# Tuning an antibody against a Rogunavirus minor capsid protein

This site on the Rogunavirus minor capsid protein poses a problem of mixed chemistry. Its strands and loops present oily side chains close to acidic ones, so an antibody must cover nonpolar surface while accommodating charge.

Target sequence: MITATCVMTNGSFTLLNEYEFKLDPINDQVEIVSDDGFAWKLHNEFDGYYGCNDAKGKHVSFLVYE

Starting antibody Fv: VH: QVQLVQSGAEVKKPGASVKVSCKASGYTFKTNLIGWFRQAPGQGLEWIGDIITSSGAANYNEIFKGKATMTADTSTNTAYMELSSLRSEDTAVYYCSRFDLETGFAYWGQGTLVTVSS VL: DIQMTQRPDSLSASVGDRVTMSCKSSQSLYNSEKKKNFLTWYQQKPGQPPKLLIYWASTRASGVPDRFSGSGSGTDFTFTISSLQPEDIATYYCQNAKDEPATFGQGTKVEIK

Folding the sequences together gives this model.
């Protein structure tokens, strides 16, 4: 199980909390579950960061520790 | 030792733009996240936003959307913050700070005074 | 947004005095996963950037003298200088480190009498 720390939030995730996610190396994406239980698809943002924009253009980003 | 060196003071007229730079050196921490902050004369600090310098991914305080644009140059480890449509109310010292996962915003640049006067 | 309110706005004290100031947040700064209050204290002297003193409400940053301490939890926090020194003349800010946007109190200015 891989975990990542939230370093940018739109409110659906708690800043600095750790989240479990599954890497999909074929599609270079991950799925992560927000605090209110919705699945999010994240994209590789280099150097261990994964993230995406929400519908309002706010960015969420997560750092794989180590 | 971690050091953040910012570009020098600027004097601008209303309506102009300014671009402030923040170059990191001697860093030993794991994150590439730089925060930008504003401090008007005699006032407290306001968070403008954060940028991940390795990707350019950024989040802004809502009150600075349309005013501030953050960018980064990964090859020089330099973050930039541009302010557009300057008004006298934008007169402030602007700081960059490097984020640490444990201590937060512990490392600060020396500040850049931007003066907007007619 | 989490609003941060500091009291007093300013104070004047003698060298050697115990100095105390408060910071209140509009929402709890407690992070239940990390079991810490995400409240940060900074010192800022005129013409200088903020200097980190305390993080997680009560943890002293490396190299910060023992006379500086923080306490409190939830929404109510206290910063204390146990024996004020001349070099402690500064404005002190608390910061919400729990959520975005990062927000700061208006500061408490400390002067020597």
């Amino acid at each position: 199980m891989i975990t990542a720390t939230c370093v940018m939030t739109n409110g659906s995730f708690t800043l600095l909390n750790e989240y479990e996610f599954k890497l999909d190396p074929i599609n270079d994406q991950v799925e992560i579950v927000s605090d209110d239980g919705f699945a999010w698809k994240l994209h590789n943002e280099f150097d261990g960061y994964y993230g995406c924009n929400d519908a309002k253009g706010k960015h969420v980003s997560f750092l794989v520790y180590e | 030792q971690v050091q953040l060196v910012q570009s020098g003071a600027e004097v601008k007229k209303p309506g102009a733009s300014v671009k402030v730079s923040c170059k990191a050196s001697g860093y030993t921490f794991k994150t590439n996240l730089i925060g930008w902050f504003r401090q008007a004369p005699g006032q407290g600090l306001e968070w403008i936003g954060d940028i991940i310098t390795s990707s350019g991914a950024a989040n802004y305080n809502e009150i600075f959307k349309g005013k501030a644009t953050m960018t980064a140059d990964t090859s020089t480890n330099t973050a930039y913050m541009e302010l557009s449509s300057l008004r006298s109310e934008d007169t402030a010292v602007y700081y960059c700070s490097r984020f640490d996962l444990e201590t937060g915003f512990a490392y600060w640049g020396q500040g850049t005074l931007v003066t907007v006067s007619s | 947004d989490i609003q941060m309110t500091q009291r007093p706005d300013s104070l004047s004290a003698s060298v050697g005095d115990r100095v105390t100031m408060s910071c209140k947040s509009s929402q709890s700064l407690y992070n239940s996963e990390k079991k810490k209050n995400f409240l940060t204290w900074y010192q800022q002297k005129p013409g200088q950037p903020p200097k980190l003193l305390i993080y997680w409400a009560s943890t002293r940053a490396s190299g910060v003298p023992d006379r500086f301490s923080g306490s409190g939890s939830g929404t109510d926090f206290t910063f204390t200088i146990s024996s004020l020194q001349p070099e402690d003349i500064a404005t002190y800010y608390c910061q919400n480190a729990k959520d975005e946007p990062a927000t700061f109190g208006q500061g408490t200015k400390v002067e020597i009498k």

HC and LC denote the antibody's heavy and light chains, and numbering runs sequentially along each chain. All structures and binding effects here are computed, not measured. Each mutant is built on, and compared with, the best design so far, called the incumbent.

## HC Ala57→Gly / LC Asp99→Phe

HC Ala57 rests against target His59, while LC Asp99 grazes target Thr9 and Leu15. The computed binding outlook is likely neutral, so the starting design stays.

Glycine only brushes target Met8 and His59, and phenylalanine hardly reaches target Leu15. The added ring apparently finds little to cover.

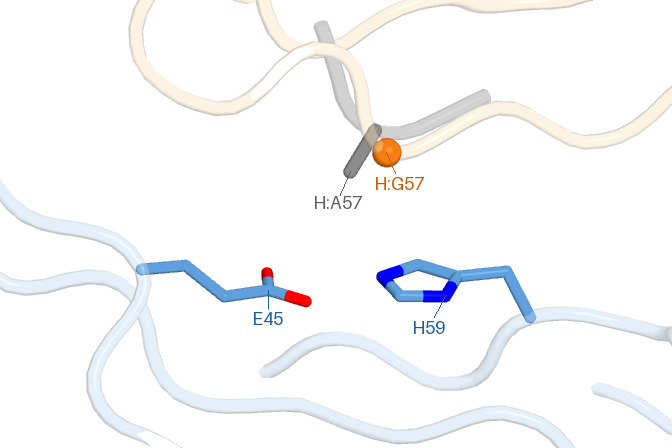
HC Ala57→Gly near target Glu45 and His59, with the old side chain gray, the new one orange and target residues blue. Only one of the repeated predictions is pictured each time, with dashes for its possible hydrogen bonds; only those that persist from model to model count as bonds in the text.

## HC Asn59→His

HC Asn59 lies against target Met8 and His59 and hydrogen-bonds to the backbone of target Thr9 and His59. With this substitution, the antibody is predicted to bind more strongly, and the mutant becomes the incumbent.

Histidine keeps the bond to target His59 and packs against target Met8, Thr9, Lys58 and His59. Its ring probably covers more surface while still offering a polar nitrogen. Elsewhere, HC Leu101 gains target Thr5, and LC Glu100 leaves target Thr9.

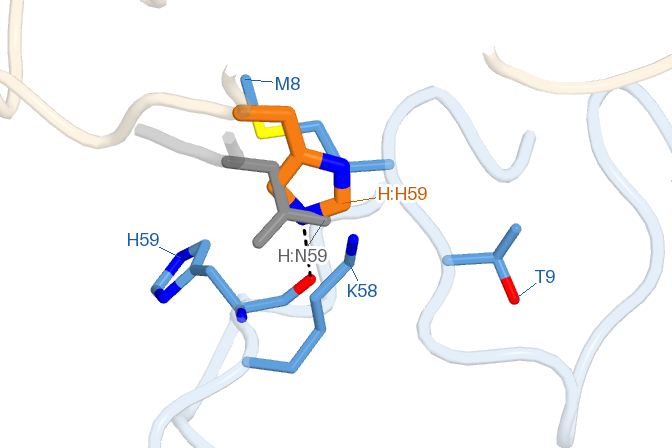
HC Asn59→His with target Met8, Thr9, Lys58 and His59.

## HC Asp50→Leu / LC Glu33→Gln

HC Asp50 skims target Met8. LC Glu33 hydrogen-bonds to target Asn17 and the backbone of target Glu18, close to that residue's negative charge. This mutant is expected to show stronger binding than the incumbent, and both substitutions carry forward.

Leucine gives target Met8 a nonpolar partner. Glutamine loses the bond to target Asn17 but keeps the backbone bond and packs against both residues without charge repulsion. Either change could explain the gain.

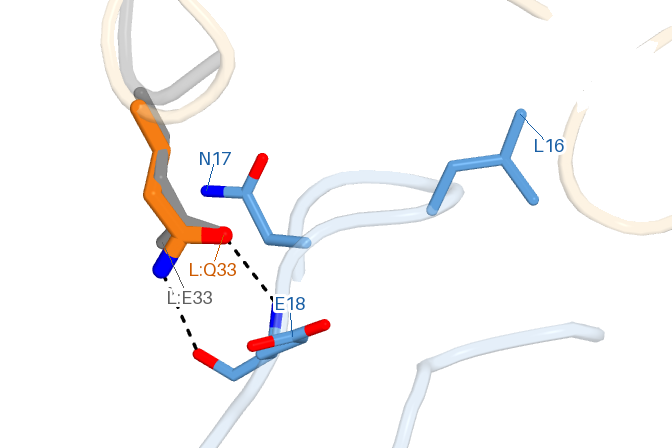
LC Glu33→Gln with target Leu16, Asn17 and Glu18.

## HC Thr31→Phe / LC Phe38→Tyr

HC Thr31 lightly touches target Tyr49, and LC Phe38 sits on target Leu16. Together, the substitutions are predicted to hurt binding and are dropped.

Tyrosine still covers target Leu16, but the new phenylalanine finds no lasting partner, and HC His59 stops packing against target His59. An exposed ring may be unhelpful, though this pair cannot assign the blame.

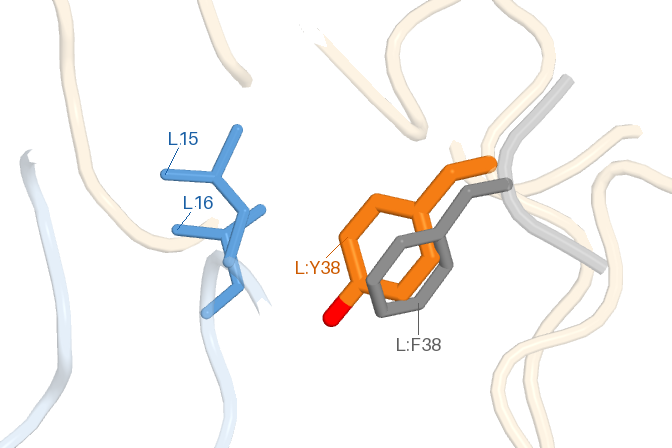
LC Phe38→Tyr with target Leu15 and Leu16.

## HC Leu33→Arg / HC Leu101→Phe

HC Leu33 covers target Val7, and HC Leu101 meets target Thr5, Leu63 and Tyr65. The model estimates that this pair greatly diminishes binding, so the incumbent stands.

The complex cannot be placed reliably, leaving the new contacts unknown. A charge against valine or a rigid ring replacing leucine could each disturb this largely nonpolar patch.

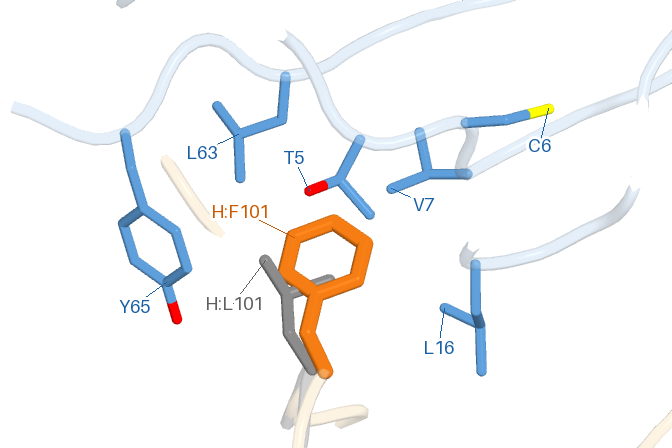
HC Leu101→Phe laid onto the earlier design's pose, with target Thr5, Cys6, Val7, Leu16, Leu63 and Tyr65.

## HC His59→Asn

This reversal removes the ring touching target Met8, Thr9, Lys58 and His59. The computed binding outlook is likely negative, and histidine stays.

Asparagine restores the backbone bond to target Thr9, and LC Glu100 adds another, but packing narrows to target Met8 and His59, and HC Leu101 loses target Thr5. Broad coverage seems worth more here than extra hydrogen bonds.

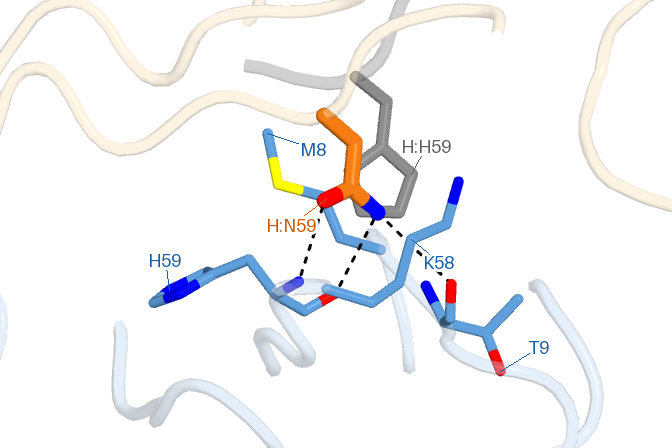
HC His59→Asn with target Met8, Thr9, Lys58 and His59.

## LC Lys34→Pro

LC Lys34 lies along target Glu18 and forms a salt bridge with it. With proline here, the antibody is expected to bind far less strongly, so lysine remains.

Proline makes no stable contact, LC Gln33 stops packing against target Asn17, and HC His59 against target His59. The lost charge pair probably matters, although proline may also distort the loop.

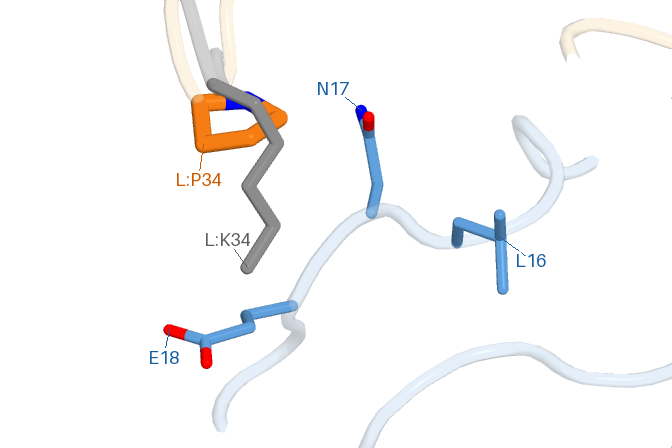
LC Lys34→Pro with target Leu16, Asn17 and Glu18.

## HC Phe29→Tyr / HC Ile52→Leu

HC Phe29 has no regular target contact, while HC Ile52 touches target Met8 and Tyr49. This mutant is predicted to show stronger binding than the incumbent, which it replaces.

Tyrosine likewise stays off the target, and leucine keeps only target Tyr49. However, HC Thr31 now packs against target Tyr49 and makes a backbone hydrogen bond with target Asp47, while HC Ser54 bonds to the backbone of target Glu45. HC Leu101 releases target Leu63 and Tyr65. The benefit may come from resettled loops, with neither substitution isolated as the cause.

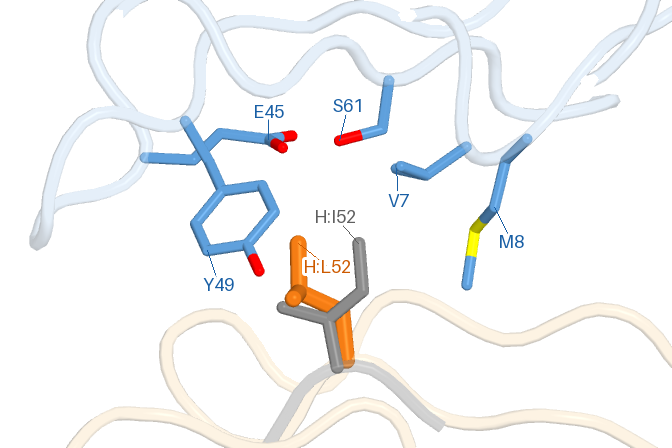
HC Ile52→Leu with target Val7, Met8, Glu45, Tyr49 and Ser61.

## HC Ser54→Tyr / LC Asn31→Leu

Both original residues make hydrogen bonds, HC Ser54 to the backbone of target Glu45 and LC Asn31 to target Asn17. The pair is predicted to hurt binding badly and is set aside.

Tyrosine reaches target Phe46 and leucine reaches target Leu16, but both bonds vanish, and HC Thr31 lets go of target Asp47 and Tyr49. The new packing appears a poor exchange for these contacts.

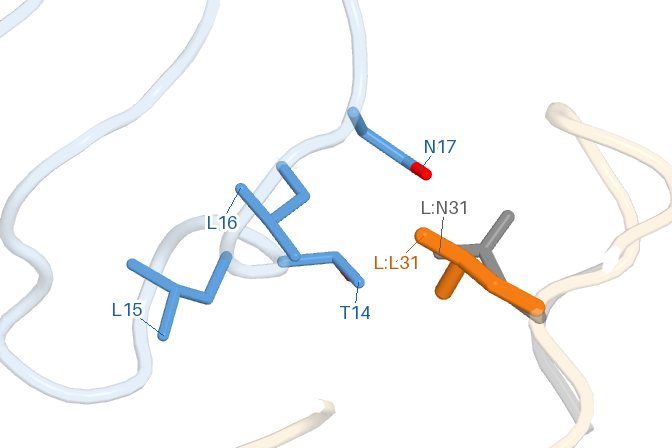
LC Asn31→Leu with target Thr14, Leu15, Leu16 and Asn17.

## HC Phe99→Trp / LC Asn31→Tyr

HC Phe99 presses on target Leu16, next to the bond between LC Asn31 and target Asn17. The model estimates that enlarging both sharply diminishes binding, so neither change is kept.

No dependable bound structure emerges. Crowding or loss of the asparagine's bond is plausible, but there are no contacts to confirm either.

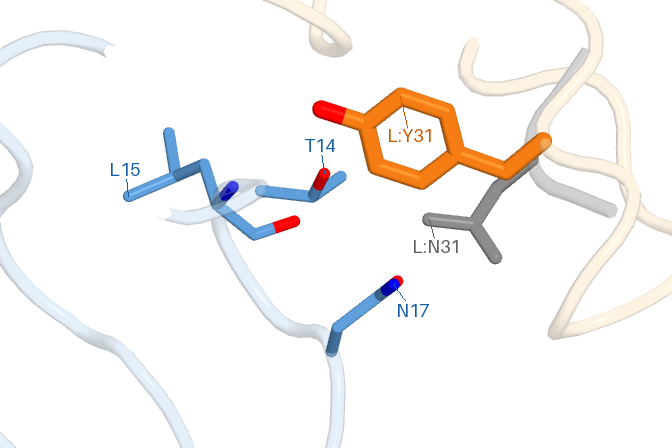
LC Asn31→Tyr laid onto the earlier design's pose, with target Thr14, Leu15 and Asn17.

## HC Thr31→Ser / LC Phe38→Tyr

HC Thr31 now touches target Asp47 and Tyr49, while LC Phe38 still covers target Leu16. The modelled binding outlook is likely neutral, and the incumbent holds.

Serine keeps the backbone bond to target Asp47 and adds a side-chain bond but loses target Tyr49, which HC Leu33 picks up. Tyrosine again covers target Leu16. Its apparent tolerance points to HC Thr31→Phe as the earlier liability, although the backgrounds differ.

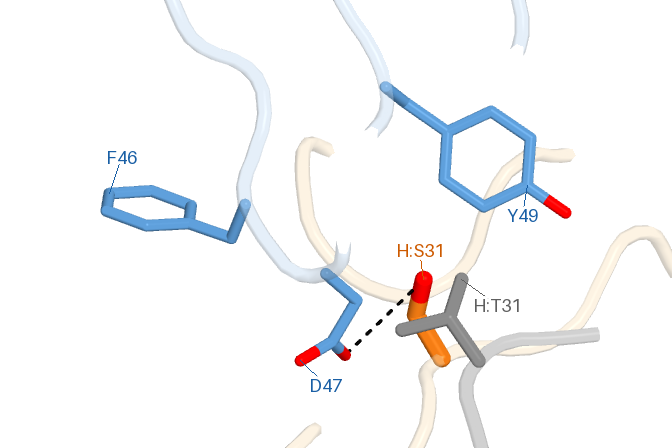
HC Thr31→Ser with target Phe46, Asp47 and Tyr49.

## HC Leu101→Tyr

In the incumbent, HC Leu101 leans on target Thr5. With tyrosine there, the antibody is predicted to bind less strongly, so leucine stays.

The ring contacts target Leu63 and Tyr65 instead, while HC Leu50 loses target Met8. Its bulk may shift the neighboring packing, which also fits the earlier mutant carrying phenylalanine here.

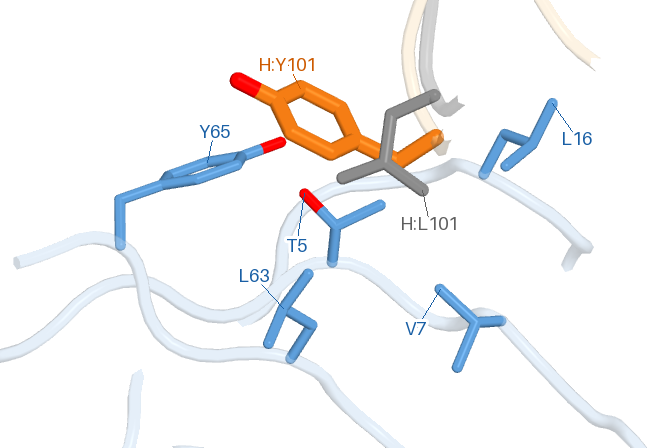
HC Leu101→Tyr with target Thr5, Val7, Leu16, Leu63 and Tyr65.

## LC Asn31→Asp / LC Gln33→Asn

LC Asn31 bonds to target Asn17, and LC Gln33 spans target Asn17 and Glu18. This mutant is expected to show far weaker binding than the incumbent and is discarded.

Aspartate only grazes target Thr14 and Asn17, and the shorter asparagine misses target Glu18. HC Thr31 also loses target Asp47. Similar-looking residues can evidently differ in ways that matter, here probably charge and reach.

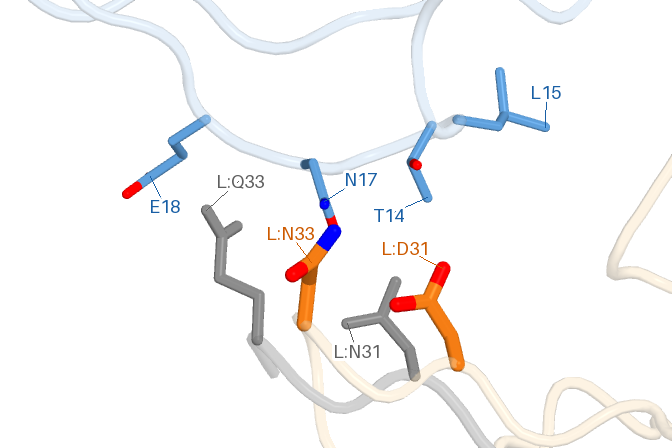
LC Asn31→Asp / LC Gln33→Asn with target Thr14, Leu15, Asn17 and Glu18.

## HC Ser54→Tyr / LC Lys98→Trp

HC Ser54 bonds to the backbone of target Glu45, while LC Lys98 just brushes target Leu15. The pair is predicted to hurt binding and is not retained.

The rings land on target Phe46 and Thr14, respectively, but the serine's bond disappears, HC Ser55 leaves target Glu45, and HC Thr31 leaves target Asp47. Both mutants with HC Tyr54 lose ground, suggesting that a small hydroxyl residue fits better, though neither tests it alone.

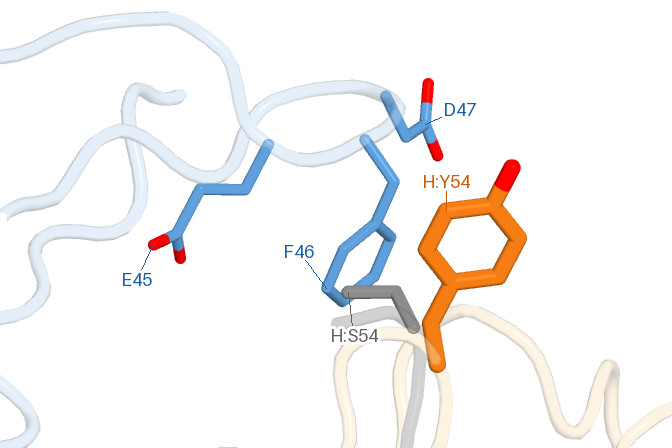
HC Ser54→Tyr with target Glu45, Phe46 and Asp47.

## HC Lys30→Arg / HC Leu52→Tyr

HC Lys30 has no consistent partner, and HC Leu52 rests on target Tyr49. The model estimates that this pair greatly diminishes binding, leaving the incumbent in place.

Arginine gains a backbone hydrogen bond with target Tyr49. Tyrosine keeps the packing and bonds to the backbone of target Phe46. Yet HC Thr31 and Ser54 lose their bonds to target Asp47 and Glu45, so the larger residues may displace a better arrangement.

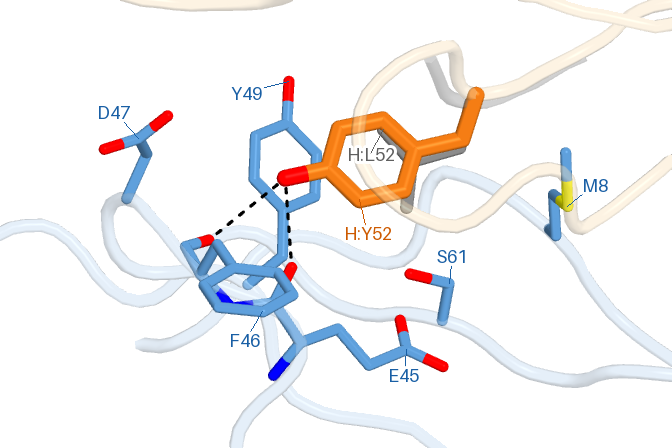
HC Leu52→Tyr with target Met8, Glu45, Phe46, Asp47, Tyr49 and Ser61.

## LC Gln33→Thr

LC Gln33 packs against target Asn17 and Glu18 and bonds to the latter's backbone. The computed binding outlook is strongly negative, so glutamine remains.

Threonine bonds to target Asn17 but falls short of target Glu18, and HC Thr31 loses target Asp47 and Tyr49. As with asparagine, being neutral seems insufficient without glutamine's length.

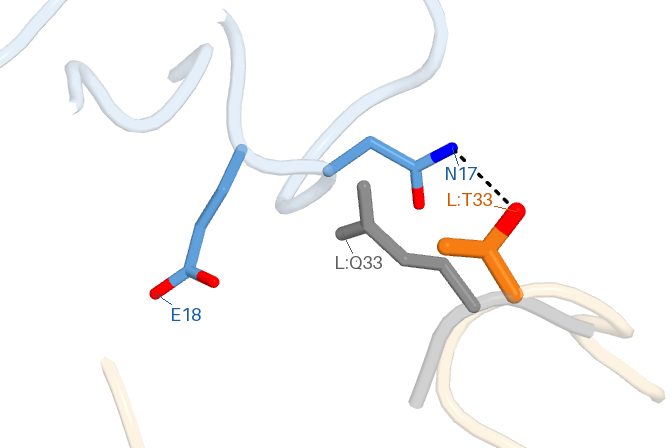
LC Gln33→Thr with target Asn17 and Glu18.

## HC Leu33→Gly / HC Ser55→Trp

HC Leu33 covers target Val7, and HC Ser55 touches target Glu45. With both replaced, the antibody is expected to bind far less strongly, and the incumbent stays.

Tryptophan spreads across target Glu45, Phe46 and Tyr49, but glycine leaves target Val7 behind, and HC Thr31 loses target Asp47 and Tyr49. Bulk at the edge apparently cannot offset these losses.

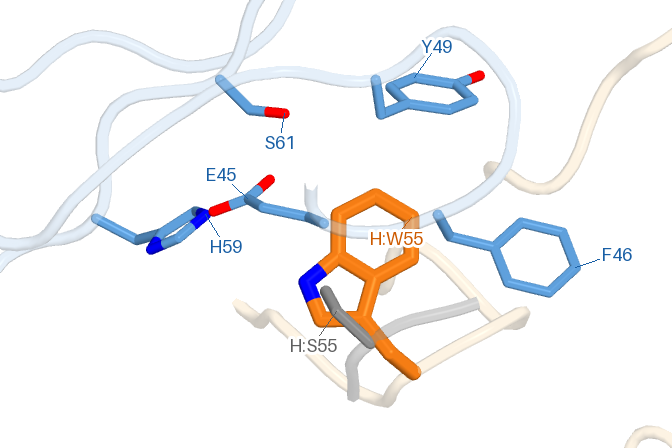
HC Ser55→Trp with target Glu45, Phe46, Tyr49, His59 and Ser61.

## The resulting antibody

The best design carries HC Phe29→Tyr / Asp50→Leu / Ile52→Leu / Asn59→His and LC Glu33→Gln. It is predicted to bind far better than the start, with a confidently modelled interface.

Final sequence: VH: QVQLVQSGAEVKKPGASVKVSCKASGYTYKTNLIGWFRQAPGQGLEWIGLILTSSGAAHYNEIFKGKATMTADTSTNTAYMELSSLRSEDTAVYYCSRFDLETGFAYWGQGTLVTVSS VL: DIQMTQRPDSLSASVGDRVTMSCKSSQSLYNSQKKKNFLTWYQQKPGQPPKLLIYWASTRASGVPDRFSGSGSGTDFTFTISSLQPEDIATYYCQNAKDEPATFGQGTKVEIK

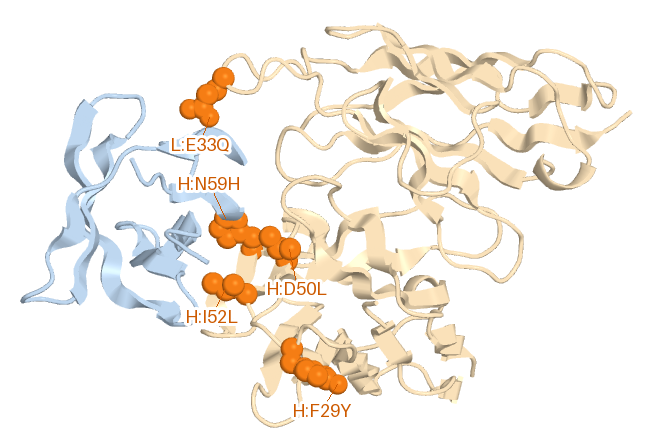
The final complex, with the target pale blue, the antibody pale orange and side chains that differ from the start as orange spheres.

## What this target wants

The predictions favor moderately sized nonpolar side chains over the strands: HC Leu33 on target Val7, HC Leu50 on target Met8, HC Leu52 on target Tyr49 and HC Leu101 on target Thr5. HC Phe99 and LC Phe38 cover target Leu16, with tyrosine apparently tolerated at the latter. HC His59 supplies a polar ring across target Met8, Thr9, Lys58 and His59.

At target Asn17 and Glu18, they favor a neutral amide at LC Asn31, a longer one at LC Gln33 and a positive charge at LC Lys34. Near target Glu45 and Asp47, small hydroxyl residues suit HC positions 31, 54 and 55.

They disfavor acidic residues near target Asn17 and Glu18, shortening LC Gln33, proline at LC position 34, and charge or a gap over target Val7. Large aromatics that add contacts at the cost of existing hydrogen bonds or packing are also best avoided, although much of that evidence comes from paired substitutions.